# Tuning a minibinder against an archaeal Archease

The binder covered a patch of Archease made of an exposed helix, rich in acidic side chains, and the neighbouring loops and strands, where hydrophobic and charged residues mix. Structures and outcomes alike were computed rather than measured, so every effect on binding is a prediction.

Target sequence: MKFVYLEDVATADVAFKAEGKNLNELFENAAMATAETLANTKTIKQKVIKRVSIEEEDIEQMLYAFLSEIVYLKDADLLFFSKFDVTINNGKLVARMYGEKVNDQIELRTDVKAVTMYMLKVENKKDKCCATVVLDL

Starting binder, 78 residues: ESPQLRALREAEGLPPPERRRIVWAAARYVESLTGRPVRLPGSEDQPDERFLRFSGLRPENLPAQRAALIEALERLEQ

The binder's second helix lay against the target helix spanning E69 to D77. Its third helix and flanking loops reached target L78, F80, V102 and the stretch from L108 to D111. Each round was compared with the baseline, the best design up to that point.

## Round 1: W24L

Binder W24, in the second helix, rested against target Y72 and D75 and hydrogen-bonded to D75. Leucine gave a predicted loss, and the binder could not be placed reliably. Leucine has neither a broad ring nor a hydrogen-bond donor in its side chain, and either absence could have mattered.

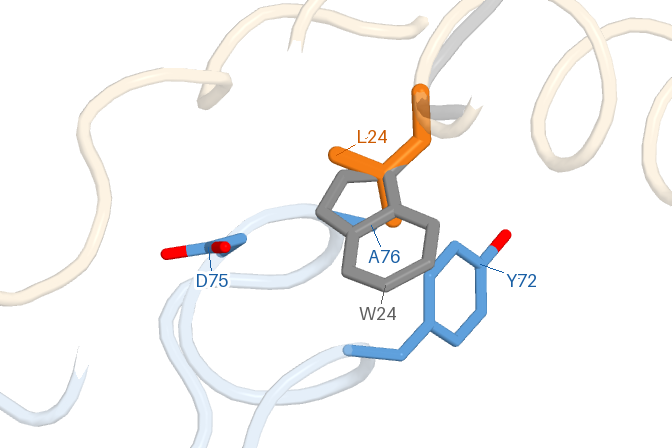
W24L overlaid on the baseline pose near target Y72, D75 and A76, with the old side chain gray, the new one orange and target residues blue. Here and below, any dashes link polar atoms that lie close in one sampled model; the text goes by what most predictions agree on, which may be fewer bonds.

## Round 2: A72P

Binder A72 sat in the fourth helix without lasting contact with the target. The predicted loss was large, and no dependable pose emerged. Proline lacks the backbone NH that a helix uses, so it probably disturbed the binder's own fold.

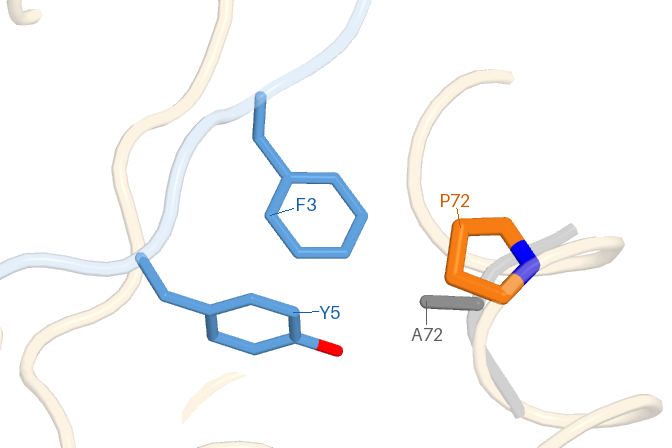
A72P overlaid on the baseline pose, with target F3 and Y5.

## Round 3: F51M

Binder F51, in the third helix, lay along target L108, R109, T110 and D111. Methionine brought a large predicted gain and entered the baseline.

M51 gave up target R109, kept the other loop contacts, reached F80 and formed a hydrogen bond with K74 involving backbone. A slender, flexible chain may have fitted between the target's loop and helix better than a rigid ring.

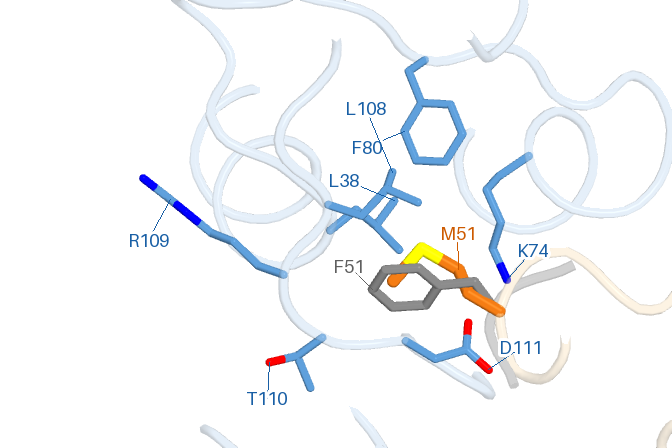
F51M among target L38, K74, F80 and L108 to D111.

## Round 4: R21I

Binder R21, in the second helix, formed a salt bridge with target E69 and leaned on Y72. Isoleucine led to a large predicted loss, leaving the pose uncertain. A short, uncharged side chain cannot pair with glutamate, which likely cost the binder an anchor.

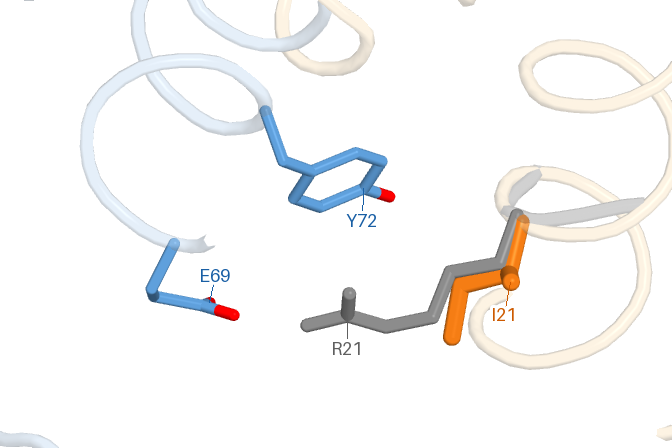
R21I overlaid on the baseline pose, with target E69 and Y72.

## Round 5: D48S, M51R, L52V

Binder D48, in the loop before the third helix, grazed target L108. Binder M51 held its new site, and L52 touched target L78, F80 and V102. Together the substitutions caused a large predicted loss, with no reliable placement. Putting charge into a partly hydrophobic site and shortening its neighbour were both plausible causes.

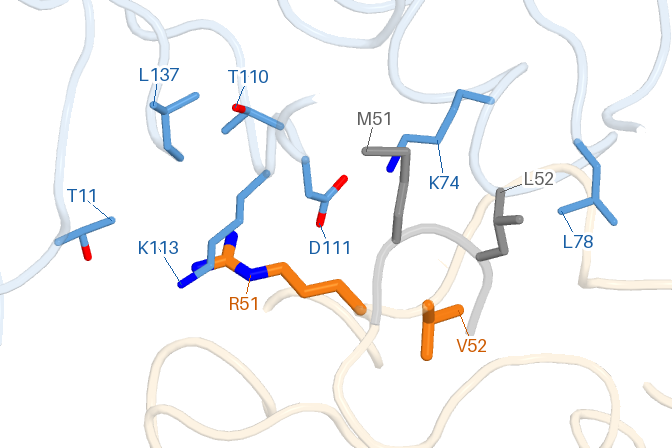
M51R and L52V overlaid on the baseline pose, with nearby target residues including K74, L78, T110 and D111.

## Round 6: R21Q, L52E

Binder R21 paired with target E69, while binder L52 covered target L78, F80 and V102. A large predicted loss followed, and the model found no convincing pose. Glutamine cannot form a salt bridge, and glutamate is costly to bury against hydrocarbon, so either could have been responsible.

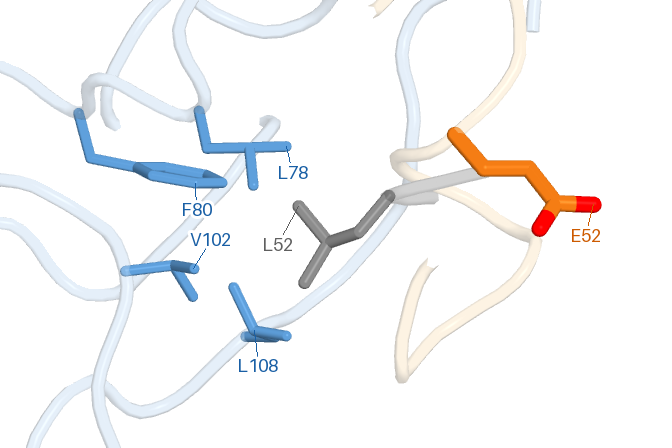
L52E with target L78, F80, V102 and L108.

## Round 7: M51R, L57F, E60A

Binder M51 sat between target K74, F80 and the L108 loop. Binder L57, in the loop after the third helix, touched target A76, and binder E60 in the fourth helix had no regular partner. The result was a large predicted loss without a trustworthy pose. M51R was shared with round 5, which cast suspicion on arginine without isolating it.

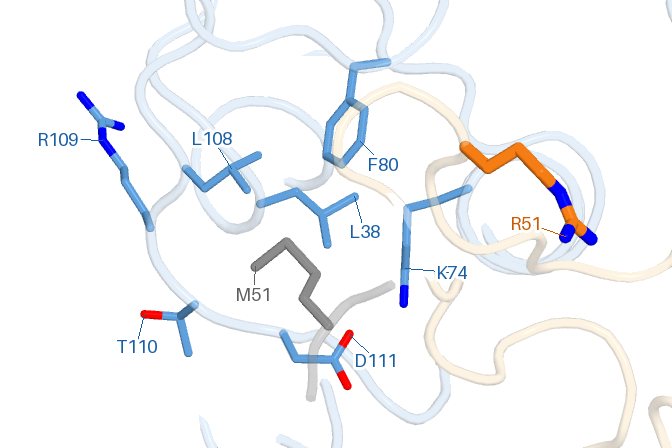
M51R overlaid on the baseline pose among target L38, K74, F80 and L108 to D111.

## Round 8: L52H

Binder L52 lay on the hydrophobic cluster of target L78, F80 and V102. Histidine alone produced a large predicted loss.

H52 left the cluster and made a hydrogen bond involving backbone with target D111. Binder F54 gained a backbone-to-backbone bond with target D75, while binder M51 lost its bond to target K74. The new polar contacts apparently did not repay the lost hydrophobic packing.

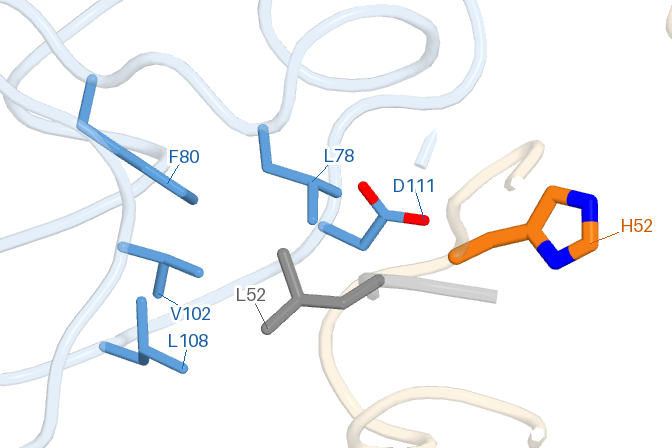
L52H with target L78, F80, V102, L108 and D111.

## Round 9: Q4A, W24Y

Binder Q4, in the first helix, made no persistent target contact, while binder W24 touched target Y72 and hydrogen-bonded to D75. The pair yielded a predicted gain and became part of the baseline.

Y24 preserved those contacts, consistent with tyrosine also offering a ring and a donor. A4 stayed off the interface, though alanine may have steadied its helix. The contacts did not explain the gain, and neither substitution could be credited alone.

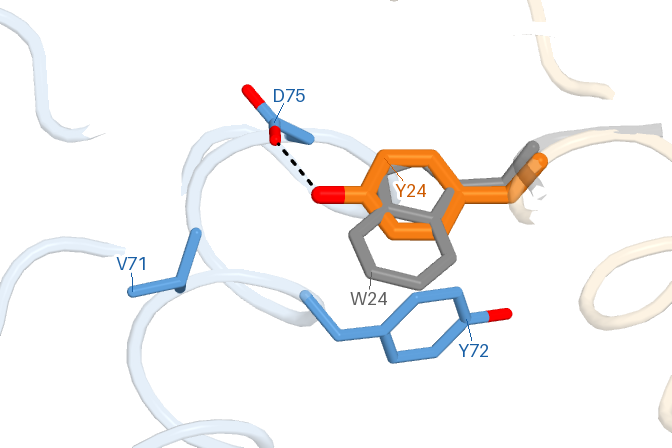
W24Y beside target V71, Y72 and D75.

## Round 10: Y24F, D48N, F54S

Binder Y24 hydrogen-bonded to target D75, and binder F54 in the third helix rested against that same aspartate. Binder D48 touched target L108. This combination showed a large predicted loss and no well-defined pose. Removing both the hydroxyl at 24 and the ring at 54 may have undone the hold on target D75, although D48N could have contributed.

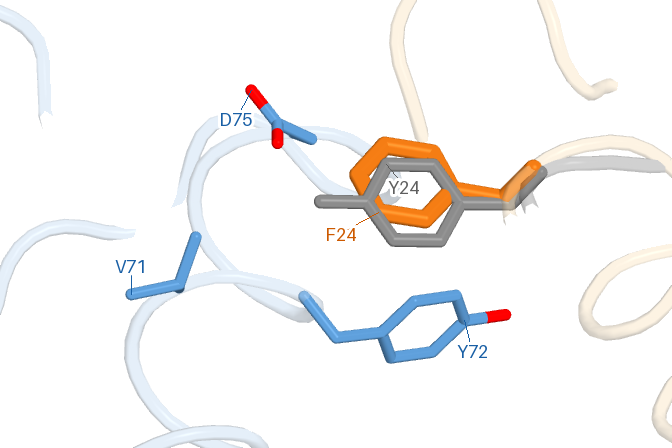
Y24F overlaid on the baseline pose, with target V71, Y72 and D75.

## Round 11: P17E, Y24W, E49F

Binder P17, in the second helix, brushed target Y72, and binder Y24 contacted target Y72 and D75. Binder E49, in the third helix, had no consistent partner. A predicted gain carried all three substitutions into the baseline.

E17 hydrogen-bonded to target Y72. The restored W24 kept the bond to target D75 and also reached V71, while F49 stayed out of regular contact. Binder R28 gained a salt bridge with target D111 and lost a hydrogen bond to the K113 backbone, and binder M51 reached target L38. Fuller coverage of the target helix may have helped, but the round did not show that tryptophan itself beat tyrosine.

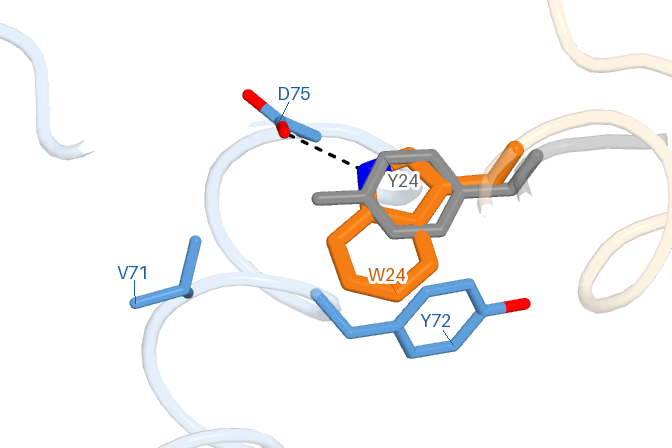
Y24W beside target V71, Y72 and D75.

## Round 12: M51H

Binder M51 now touched target L38, K74, F80, L108, T110 and D111. With histidine came a large predicted loss.

The binder shifted, and H51 only skimmed target D111. Binder R53 met target K113, but binder R28 lost its salt bridges to target D75 and D111. A polar, rigid ring seemed poorly suited to the space methionine had filled.

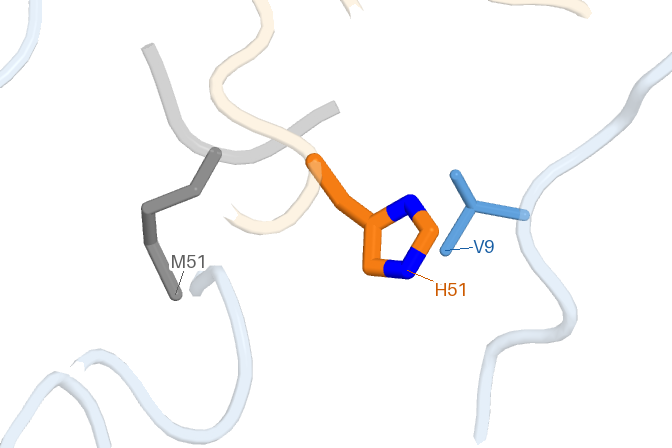
M51H with target V9, the earlier binder overlaid on the new pose.

## Round 13: R50F

Binder R50, in the third helix, lay near the like charge of target K113. Phenylalanine resulted in a large predicted loss.

F50 settled against target K74, L78 and F80, and binder F49 against target L108, T110 and D111. The pose moved, and binder R28 again lost both salt bridges. The added ring may have drawn the helix into a competing arrangement, outweighing any relief from repulsion.

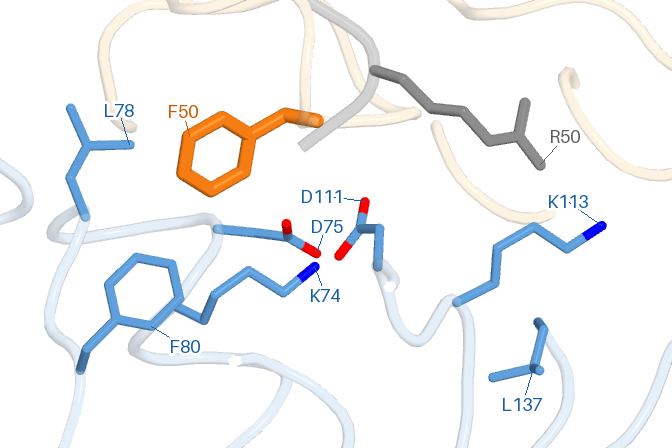
R50F among target residues including K74, L78, F80 and K113.

## Round 14: D48G, R50E, L52I

Binder D48 touched target L108, binder R50 was near target K113, and binder L52 contacted target F80 and V102. The three changes amounted to a large predicted loss.

Neither G48 nor E50 held a target contact, so reversing the charge created no salt bridge. I52 moved to target K74, L78 and F80, binder F49 met target V102 to D104, and binder S55 lost target L78. This suggested that the third helix had reseated less favorably, for reasons not traceable to one substitution.

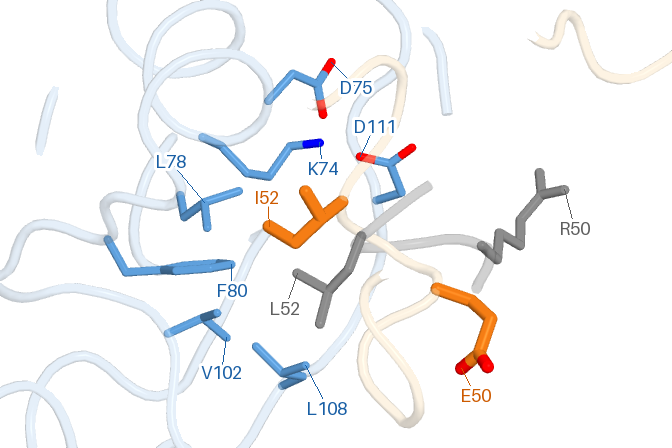
L52I and R50E among target residues including K74, L78, F80 and V102.

## Round 15: R50P, L52V

Binder R50 neighboured target K113, and binder L52 lay against target F80 and V102. The predicted loss was large, and the binder's position was unresolved. Proline may have distorted the third helix, while valine has less reach than leucine and favors helices less.

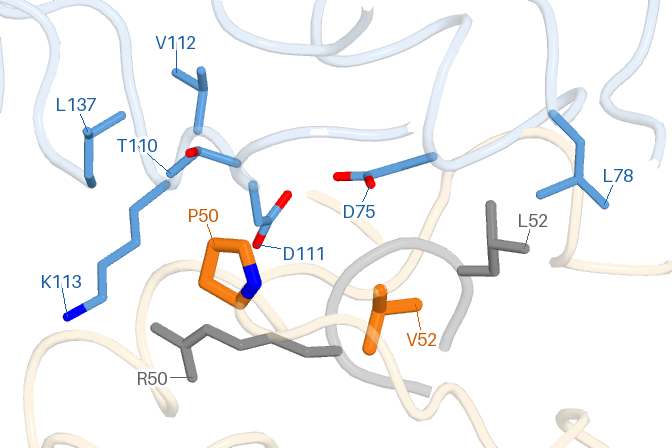
L52V and R50P overlaid on the baseline pose, with target residues including D75, L78, D111 and K113.

## Round 16: L57Y

Binder L57 rested on target A76 from its loop. Tyrosine brought a large predicted loss and no credible pose. Phenylalanine here had also been part of a loss in round 7, suggesting little room for an aromatic ring.

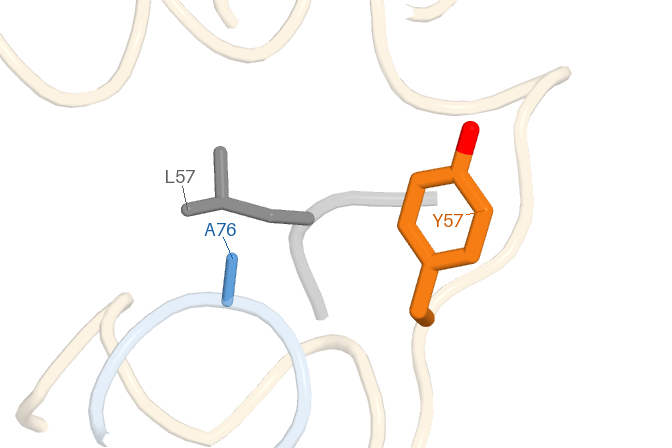
L57Y overlaid on the baseline pose beside target A76.

## Round 17: E17Q, D48A, F54W

Binder E17 hydrogen-bonded to target Y72, binder D48 touched target L108, and binder F54 lay against target D75. Changing all three gave a large predicted loss.

Q17 only grazed target Y72, A48 lightly touched target D104 and L108, and W54 stayed on target D75. Binder F49 reached target V102, but binder R28 lost its contacts with target D111, V112 and K113. Several weakened contacts probably added up.

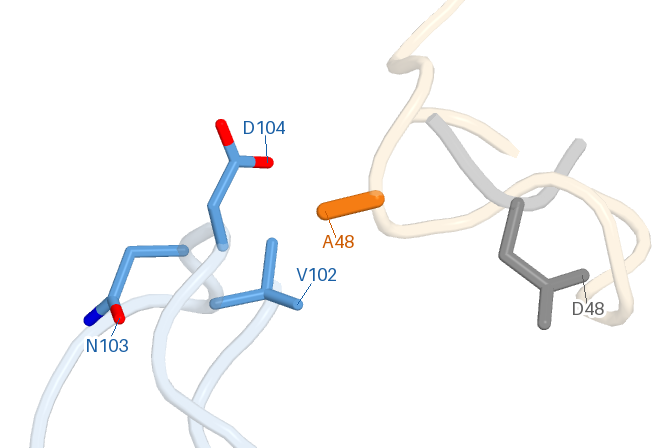
D48A with target V102, N103 and D104, the earlier binder overlaid on the new pose.

## Round 18: S55R

Binder S55, just after the third helix, sat against target L78. Arginine incurred a large predicted loss.

R55 made only glancing contact with target D75 and L78. The pose shifted, binder R53 approached the like charge of target K113, and binder R28 lost its salt bridges to target D75 and D111. The long, charged side chain probably did not fit where serine had.

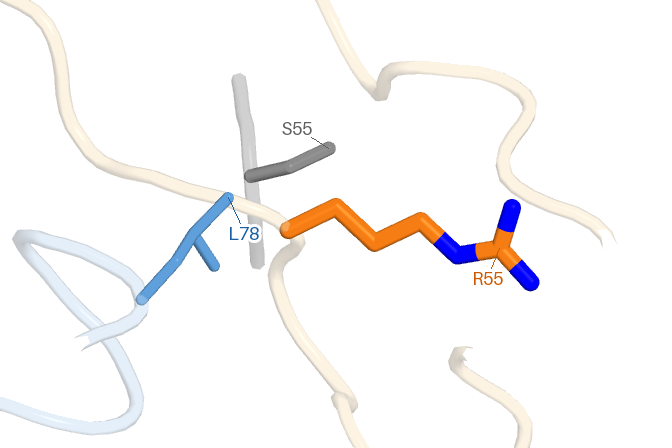
S55R beside target L78.

## What this target wants from a binder

The best design came from round 11 and differed from the start by Q4A, P17E, E49F and F51M. It showed a large predicted gain overall, with a confidently modelled interface.

Final binder: ESPALRALREAEGLPPEERRRIVWAAARYVESLTGRPVRLPGSEDQPDFRMLRFSGLRPENLPAQRAALIEALERLEQ

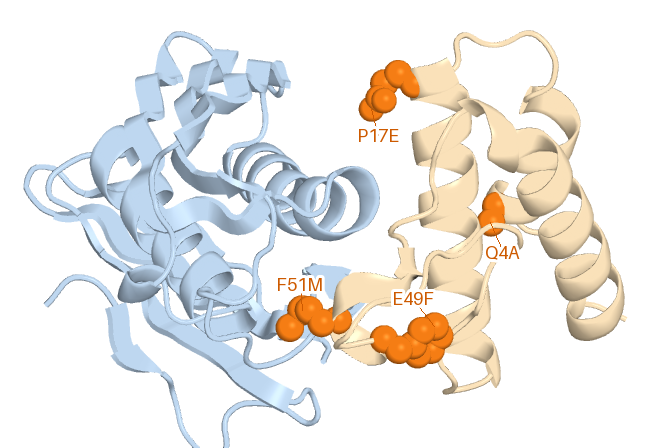
The final complex, with the target pale blue, the binder pale orange and side chains that differ from the start as orange spheres.

Along the target's acidic helix, the predictions favor arginines: binder R21 for target E69, R20 for target D77 and the A76 backbone, and R28 for target D75 and nearby D111. Only R21 was varied, so the others rest on modelled contacts, as does the salt bridge from binder R53 to target D111. Binder position 24 appears to need an aromatic donor, tryptophan or tyrosine, that covers target Y72 and bonds to D75. Binder E17 adds a hydrogen bond to target Y72, though its benefit was never isolated.

At the hydrophobic patch around target F80, V102 and L108, the predictions favor methionine at binder position 51, the clearest single improvement, and leucine at 52. Nearby, they favor keeping binder S55 small and L57 aliphatic. Binder D48, R50 and F54 are best retained too, although changes at 48 and 54 always came with others.

The predictions disfavor polar or charged side chains at binder 51 and 52, bulkier ones at 55 and 57, and proline within helices. They also caution against adding contacts that displace the binder, since such shifts repeatedly cost R28 its salt bridges.